Tuning a minibinder against the SH2 domain of human SH2 domain-containing protein 2A

The starting design is an 86-residue minibinder whose four helices meet the SH2 domain of human SH2 domain-containing protein 2A. All structures and outcomes here are computed rather than measured, so real binding may differ.

Target sequence: WFHGFITRREAERLLEPKPQGCYLVRFSESAVTFVLTYRSRTCCRHFLLAQLRDGRHVVLGEDSAHARLQDLLLHYTAHPLSPYGETLTEPL

Starting design: GLSPSQGGPLYYHLLALARLFEVYESGKFKSDDDFARKVRELVKDAGRKYIGVEPTREEVKRWVRNFRKDPEKFRRLYEELKRRLQ

Predicted structure:
Amino acid sequence: WFHGFITRREAERLLEPKPQGCYLVRFSESAVTFVLTYRSRTCCRHFLLAQLRDGRHVVLGEDSAHARLQDLLLHYTAHPLSPYGETLTEPL
Amino acid sequence: GLSPSQGGPLYYHLLALARLFEVYESGKFKSDDDFARKVRELVKDAGRKYIGVEPTREEVKRWVRNFRKDPEKFRRLYEELKRRLQ
Repeated sequence: WFHGFITRREAERLLEPKPQGCYLVRFSESAVTFVLTYRSRTCCRHFLLAQLRDGRHVVLGEDSAHARLQDLLLHYTAHPLSPYGETLTEPL
Repeated sequence: GLSPSQGGPLYYHLLALARLFEVYESGKFKSDDDFARKVRELVKDAGRKYIGVEPTREEVKRWVRNFRKDPEKFRRLYEELKRRLQ
């Protein structure tokens, strides 16, 4: 699920043929942070992941913080991401 | 230096950048595939430790391609990450 230094366009191409909710995590191209990219109904969605000063991870704009990236991902398989109301399903 | 307990996944990010530059600057690779293989060998244990998965050779090959397209972008990220994890 962790793809490292791939671009936004590469992430979208990898997820294009995949089922809805298929996801990956990558490094941001422009900031010292991670991006969660997942396959939505007709396109991919991209969420910035912030790391708090205590080391916990949060989806930017959300309020659920997690000790490990894996914990964050598991949380969002059971809880929808805000504006789109979609859950993650399977790692790529 | 860096504290593994402090950074976790960001520490892996820093290590991956360091290994990309290390192999690149050594010149000891025959192709992008060989470059990717060498980088993967240097980071796979840290990937398992800090992310819970080892990167595949195909994934690291994408890192290498993107690194070579814009090494200056990767250097800026590396230096910024070093500042944050010091």

Residues belong to the binder unless labelled as the target's. Helix 1 lies across an aromatic patch formed by target F2, F5, F27 and F34. Target F5 is surrounded by the binder's H13, A16, L17, L20, W63 and F74. Helix 2 places I51 against target W1 and F2, helix 3 hydrogen bonds to the target backbone through W63 and N66, and helix 4 follows the loop bearing target E29 and V32. This design is the first running best, and each trial mutates the running best of the moment.

Trial 1 makes Q6E, P9L and R62H. Loop residue Q6 grazes target Q51 and G55, P9 in helix 1 rests on target F34, H57 and L69, and R62 in helix 3 lies against target I6 and L14. Does this variant bind more tightly than the running best?

Prediction: No; binding is weaker. The variant has no reliable placement on the target, so no new contacts can be read and the blame cannot be divided.

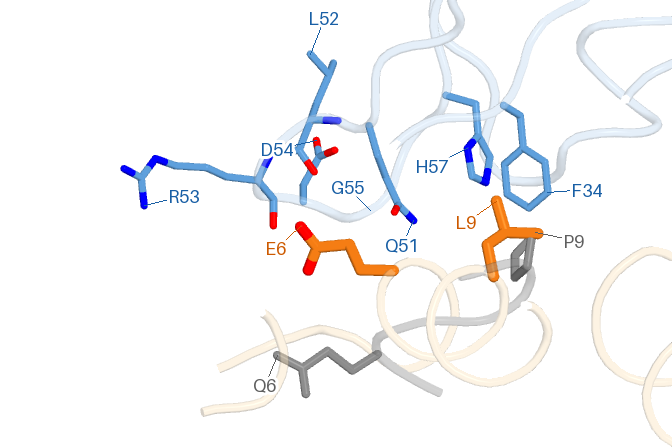
P9L and Q6E near target F34, Q51 and H57, with old side chains gray, new ones orange and target residues blue. Only one of the repeated predictions is pictured each time, with dashes for its possible hydrogen bonds; the description keeps to bonds found in a majority of the models.

Trial 2 combines G52R, L77K and E80S. Loop residue G52 brushes target Q70. In helix 4, L77 skims target S28 through A31, and E80 leans on target V32. What do these mutations do to the strength of the complex?

Prediction: They weaken it, leaving its arrangement uncertain. Glycine permits backbone shapes that arginine disfavors, so loop strain is one possible cause.

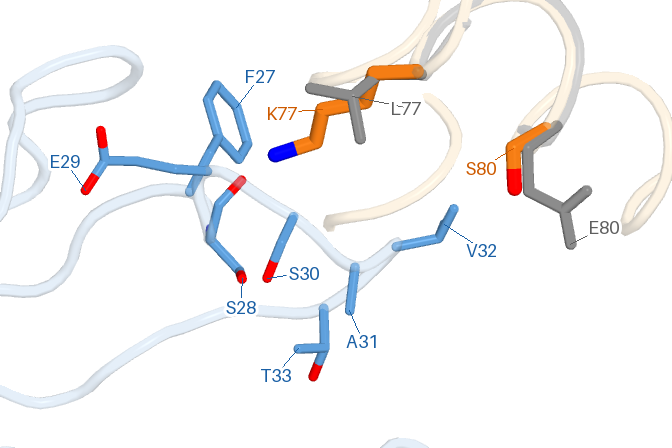
L77K and E80S, overlaid on the earlier pose, beside target F27 through T33.

Trial 3 pairs Q6E with R62H, altering the light touch on target Q51 and G55 and the contact with target I6 and L14. How would you describe the impact on binding?

Prediction: Negative, most likely, with no dependable pose. A loss thus occurs even without P9L. Histidine may lack the reach of arginine, although Q6E could also contribute.

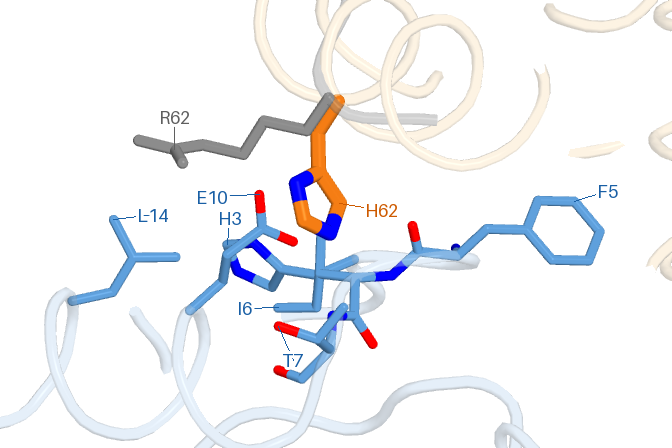
R62H, overlaid on the earlier pose, near target I6, E10 and L14.

Trial 4 makes I51L, L81F and R84Y. I51 contacts target W1 and F2 and forms a backbone hydrogen bond with target Q70. In helix 4, L81 and R84 both touch target V32, and R84 hydrogen bonds to its backbone. Is binding tighter than in the running best?

Prediction: No, it is weaker, and the interface is unresolved. Two aromatic rings may crowd the small target valine, or leucine's branching may fit position 51 poorly.

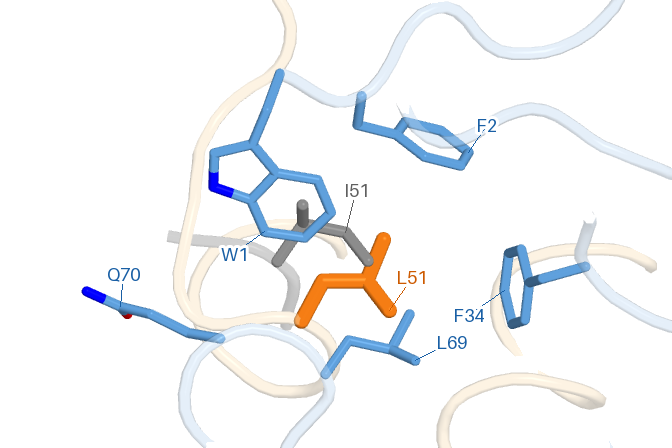
I51L beside target W1, F2 and Q70.

Trial 5 introduces L10F, L17S and K73D. In helix 1, L10 meets target F34 and Q51, and L17 meets target F5. K73 in helix 4 forms a salt bridge with target E29. What happens to the strength of the complex?

Prediction: It falls, and no clear binding mode emerges. Plausibly, serine removes nonpolar cover from target F5, while aspartate turns attraction to target E29 into repulsion.

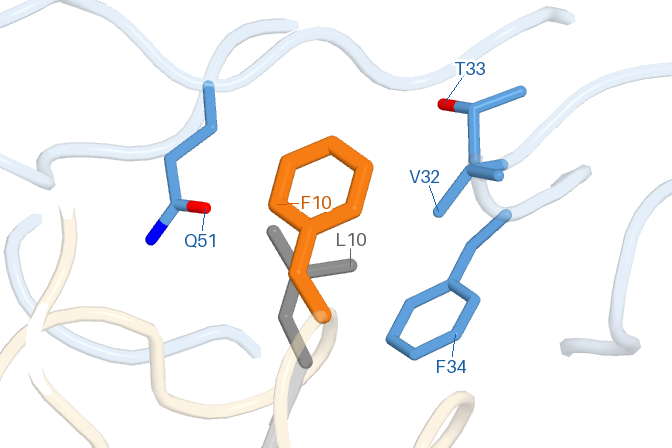
L10F near target V32, T33, F34 and Q51.

Trial 6 makes L81P and R84I near the end of helix 4, where both original residues touch target V32 and R84 bonds to its backbone. How is binding affected?

Prediction: Negligibly, most likely, so the running best stays. P81 still touches target V32, but I84 has no steady partner and E80 loses its contact. Meanwhile L10, Y12 and H13 gain contacts with target T33, F27 and V32, respectively. These gains may offset the losses, or the tip of helix 4 may simply matter little.

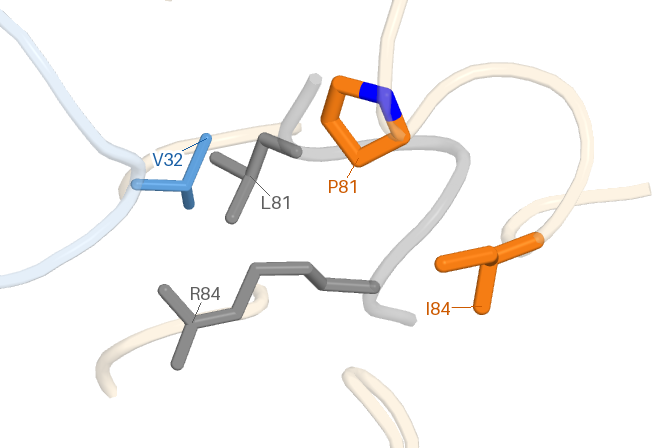
L81P and R84I beside target V32, with the old binder overlaid on the new pose.

Trial 7 combines P9M, W63L and E80T. P9 sits against target F34, H57 and L69, and E80 against target V32. W63 covers target G4 and F5 and hydrogen bonds to the backbone of target H3. Does this variant hold the target more tightly?

Prediction: No; it binds more weakly and cannot be placed with confidence. W63L is a reasonable suspect, since leucine has neither tryptophan's broad ring nor its hydrogen bond donor.

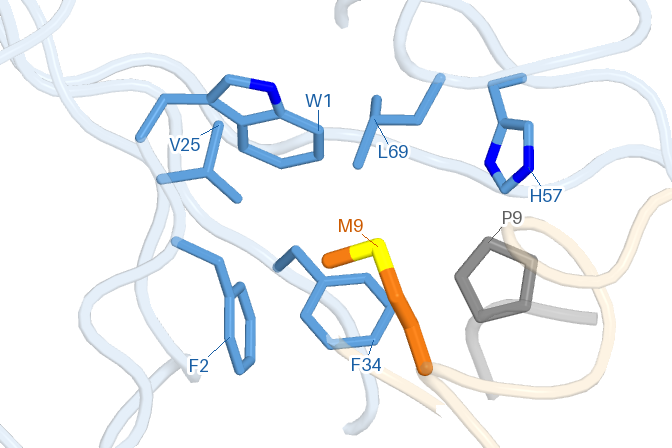
P9M among target W1, F2, F34, H57 and L69.

Trial 8 makes V53E and L81I. Loop residue V53 lies at the fringe of target W1 and F2, and L81 touches target V32. What does this pair do to the complex?

Prediction: It weakens it, and the geometry becomes unclear. A charge beside two aromatic rings may be costly to strip of water, though L81I cannot be ruled out.

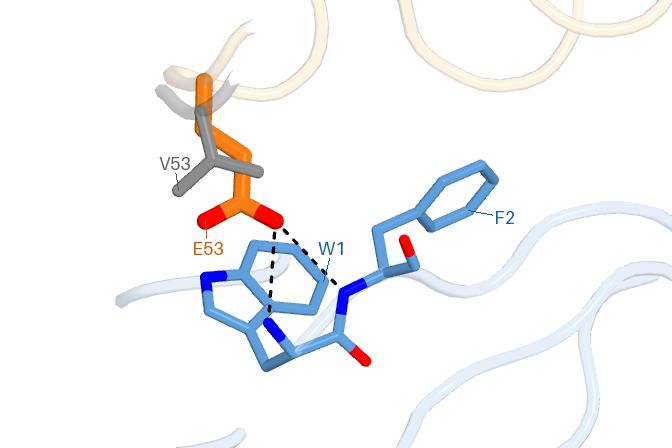
V53E beside target W1 and F2.

Trial 9 brings R62Q, N66S and E80T. R62 contacts target I6 and L14, and E80 contacts target V32. N66 hydrogen bonds to target E10 and the backbone of target F5. How would you describe the effect on binding?

Prediction: Negative, most likely, with no settled pose. Asparagine's amide can serve two partners at once, and the shorter serine may fail to bridge them. The other mutations may add to the loss.

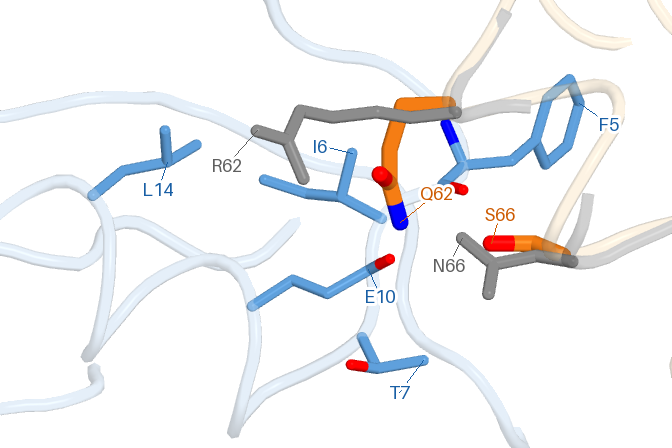
N66S and R62Q, overlaid on the earlier pose, near target F5, I6, E10 and L14.

Trial 10 makes L10A, Y12M and R62K. L10 touches target F34 and Q51, Y12 in helix 1 rests on target F2, and R62 lies along target I6 and L14. Is the variant a tighter binder?

Prediction: No, a weaker one, with no trustworthy contacts to inspect. Keeping a positive charge at position 62 is not enough in this combination, perhaps because the other two mutations reduce cover of the aromatic patch.

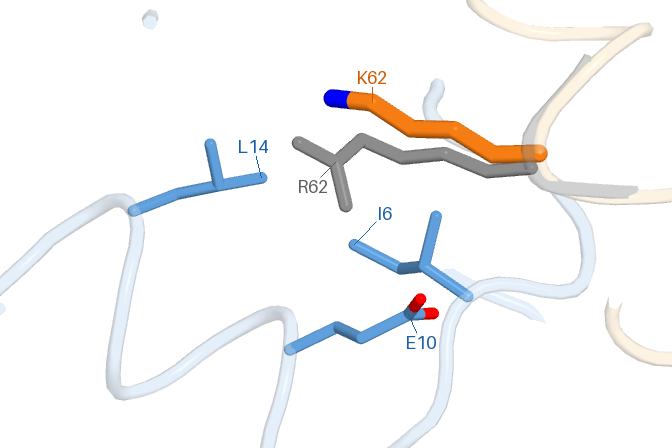
R62K near target I6, E10 and L14.

Trial 11 pairs N66D with L77F. N66 bonds to target F5 and E10, while L77 only skirts target S28 through A31. What becomes of the strength of the complex?

Prediction: It drops, and the binder's position is uncertain. Aspartate lacks the amide donor and would face the negative charge of target E10, which may explain the loss. The bulk of F77 could matter too.

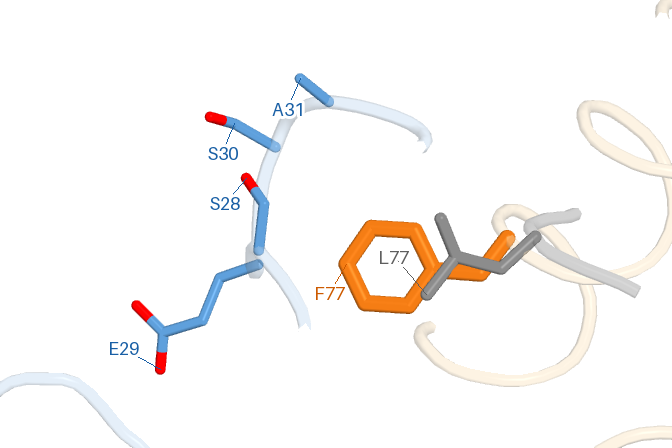
L77F beside target S28, E29, S30 and A31.

Trial 12 introduces P9L, L17E and F74W. P9 meets target F34, H57 and L69, while L17 and the helix 4 residue F74 both press against target F5. What is the impact on binding?

Prediction: Most likely negative, without a well-defined complex. A new charge and a larger ring could each disturb the nonpolar pocket around target F5.

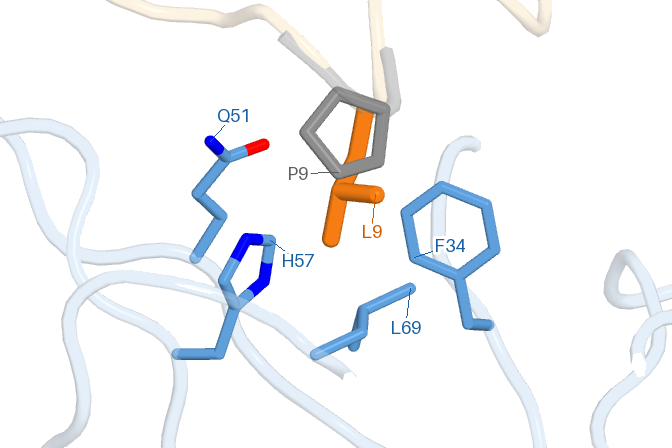
P9L, overlaid on the earlier pose, near target F34, Q51, H57 and L69.

Trial 13 makes Q6D and H13T. Q6 grazes target Q51 and G55, and H13 in helix 1 sits against target F5 and F27. Does this variant bind more tightly than the running best?

Prediction: Yes, it binds more tightly, and both mutations are carried forward. T13 keeps the same partners, while D6 lightly touches target Q51, G55, H57 and A67. L77 now settles against target F5 and V32, and K73 against target E29, although L81 leaves target V32. The smaller threonine may let neighboring side chains close around the aromatic patch, but its effect cannot be separated from that of Q6D.

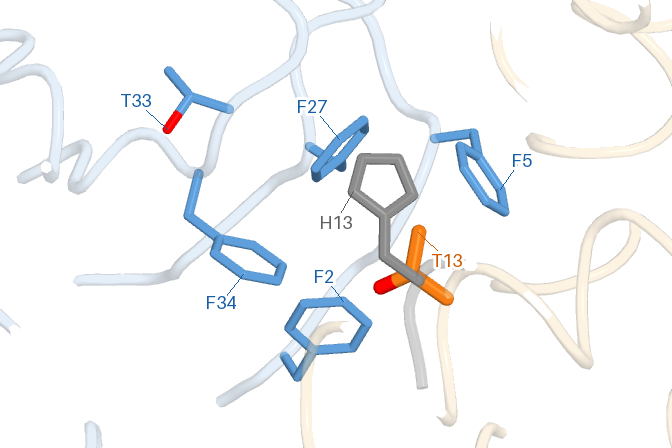
H13T among target F2, F5, F27 and F34.

Trial 14 combines P9L, I51V and L77K. In the new running best, P9 touches target F34 and L69, and L77 touches target F5, F27, E29 and V32. I51 meets target W1 and F2, with a backbone hydrogen bond to target Q70. What do these mutations do to the strength of the complex?

Prediction: They strengthen it greatly, and all three join the running best. L9 reaches target W1, F2 and F34. V51 keeps both aromatic partners, and its backbone now bonds to target W1. K77 lies along target F27 and V32 and hydrogen bonds to the backbone of target S28 and E29. Elsewhere, W63 gains contact with target H3 and L81 regains target V32, while K73 no longer rests against target E29.

Leucine probably covers more aromatic surface, and lysine seems to suit its site by offering a nonpolar stem with a tip that donates to backbone carbonyls. P9L and L77K both appear in earlier losing variants, so their companions there, or the absence of D6 and T13, may have masked their value.

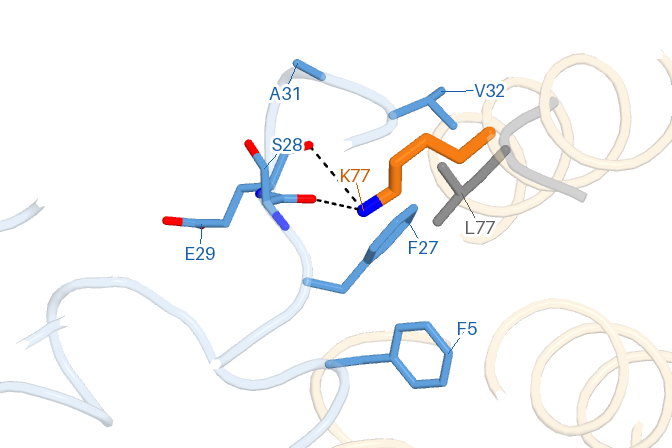
L77K beside target F27, S28, E29 and V32.

Trial 15 makes A16S, L17G and L81H. A16 and L17 in helix 1 both contact target F5, and L81 contacts target V32. How would you describe the impact on binding?

Prediction: Strongly negative, most likely, and no credible pose remains. Glycine removes a side chain and tends to destabilize helices, while serine adds polarity, so damage to the pocket around target F5 is a plausible cause.

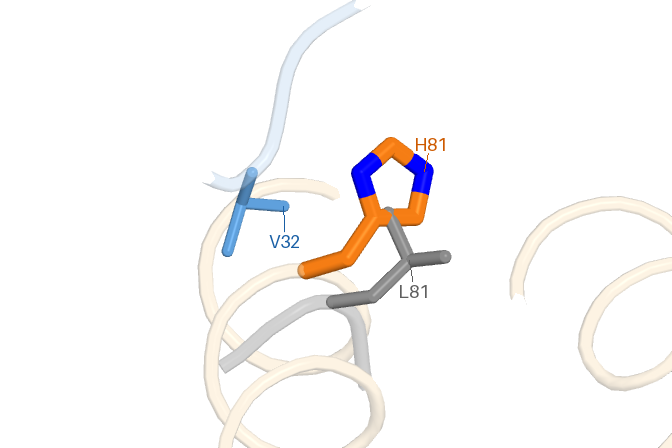
L81H, overlaid on the earlier pose, beside target V32.

Trial 16 introduces L9Y, T13Y and V51I. L9 touches target W1, F2 and F34, and T13 touches target F5 and F27. V51 rests on target W1 and F2, bonding to the former through its backbone. Is binding tighter?

Prediction: No; it is far weaker, and the interface is undefined. Isoleucine at position 51 is accommodated in earlier designs, so suspicion falls on two large tyrosines overfilling a close-fitting surface.

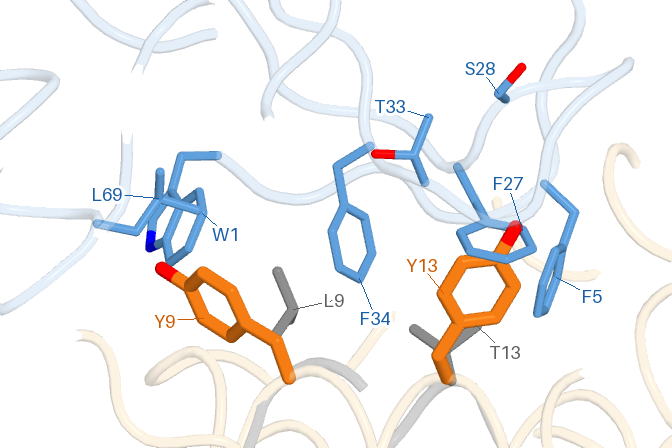
L9Y and T13Y, overlaid on the earlier pose, among target W1, F5, F27 and F34.

Trial 17 makes V51M, E59Q and K77R. V51 contacts target W1 and F2, and E59 in helix 3 hydrogen bonds to target H3. K77 touches target F27 and V32 and bonds to the backbone of target S28 and E29. What does this set do to the complex?

Prediction: It weakens it. M51 keeps its aromatic partners but loses the backbone bond to target W1, and Q59 only brushes target F2 and H3. R77 touches target F27 and E29 and bonds to target S28, giving up target V32 and the bond to target E29. K73 regains close contact with target E29, but apparently too little to repay the lost hydrogen bonds.

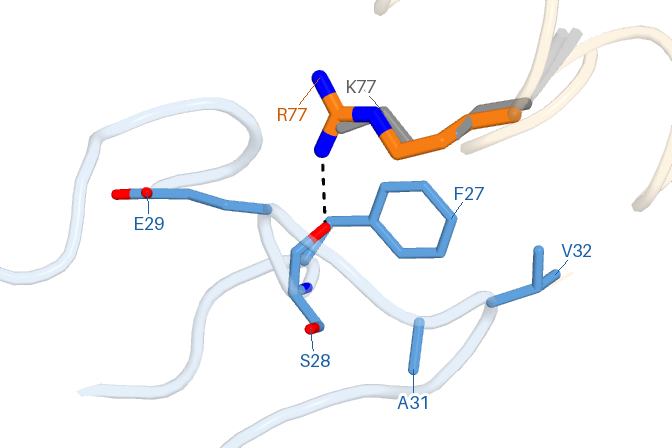
K77R beside target F27, S28, E29 and V32.

Trial 18 combines E59A, R62Y and K77L. E59 bonds to target H3, and R62 lies against target I6, E10 and L14. K77 spans target F27 and V32 and bonds to target S28 and E29. How is binding affected?

Prediction: Very negatively, most likely, with no reliable placement. Alanine and leucine cannot make side-chain hydrogen bonds, and two positive charges vanish near target E10 and E29. Any of these changes could contribute.

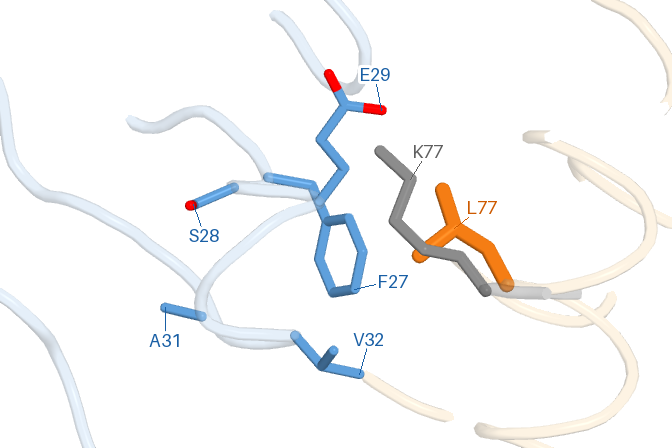
K77L near target F27, S28, E29 and V32.

Trial 19 makes L10E, Y11R and E59T. L10 rests on target F34, its helix 1 neighbor Y11 has no lasting target contact, and E59 hydrogen bonds to target H3. Does this variant bind more tightly than the running best?

Prediction: Yes, and all three mutations are kept. The binder's E10 still lies against target F34, R11 has no steady partner, and T59 rests against target H3 in place of the hydrogen bond. R65 in helix 3 gains a salt bridge with target E10. That bridge may help, but the contacts of the mutated residues do not themselves explain the gain.

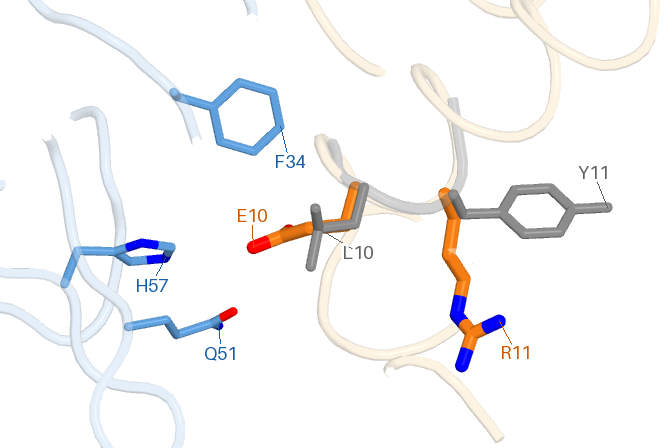
L10E and Y11R near target F34, Q51 and H57.

The overall best is the design from trial 19, carrying Q6D, P9L, L10E, Y11R, H13T, I51V, E59T and L77K. It is predicted to bind far better than the starting design, with a confidently modelled interface.

Final design: GLSPSDGGLERYTLLALARLFEVYESGKFKSDDDFARKVRELVKDAGRKYVGVEPTRETVKRWVRNFRKDPEKFRRKYEELKRRLQ

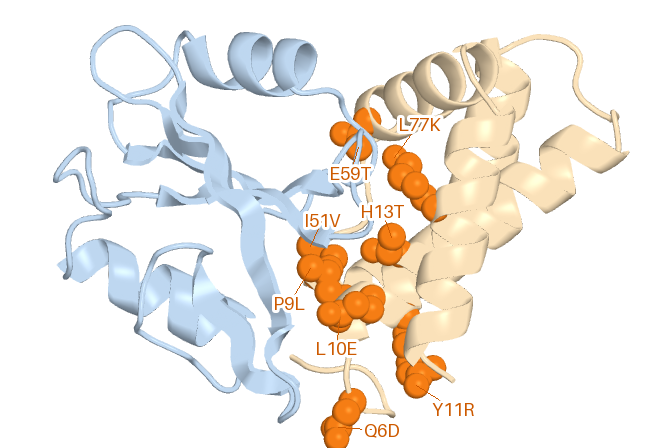
The whole final complex, with the target pale blue, the binder pale orange and the side chains that differ from the start as orange spheres.

The predictions favor a binder that covers this target's aromatic patch snugly, though mutations made in groups leave each position's role an inference. Around target F5, that means nonpolar A16, L17, L20, W63 and F74, with a compact threonine at position 13. Against target W1, F2 and F34, it means L9, Y12 and V51, the last adding a backbone hydrogen bond.

Around that core, the predictions favor polar groups that reach the target backbone: W63 to target H3, N66 to target F5, and K77 to target S28 and E29. R62, R65 and K73 supply positive charge near target E10 and E29. Positions 10, 11 and 59 and the tip of helix 4 accept some substitutions. The changes to avoid are those that accompany predicted losses: polar residues or glycine at position 17, tyrosines at 9 and 13, acids at 66 or 73, and replacement of R62, W63 or, once it is in place, K77.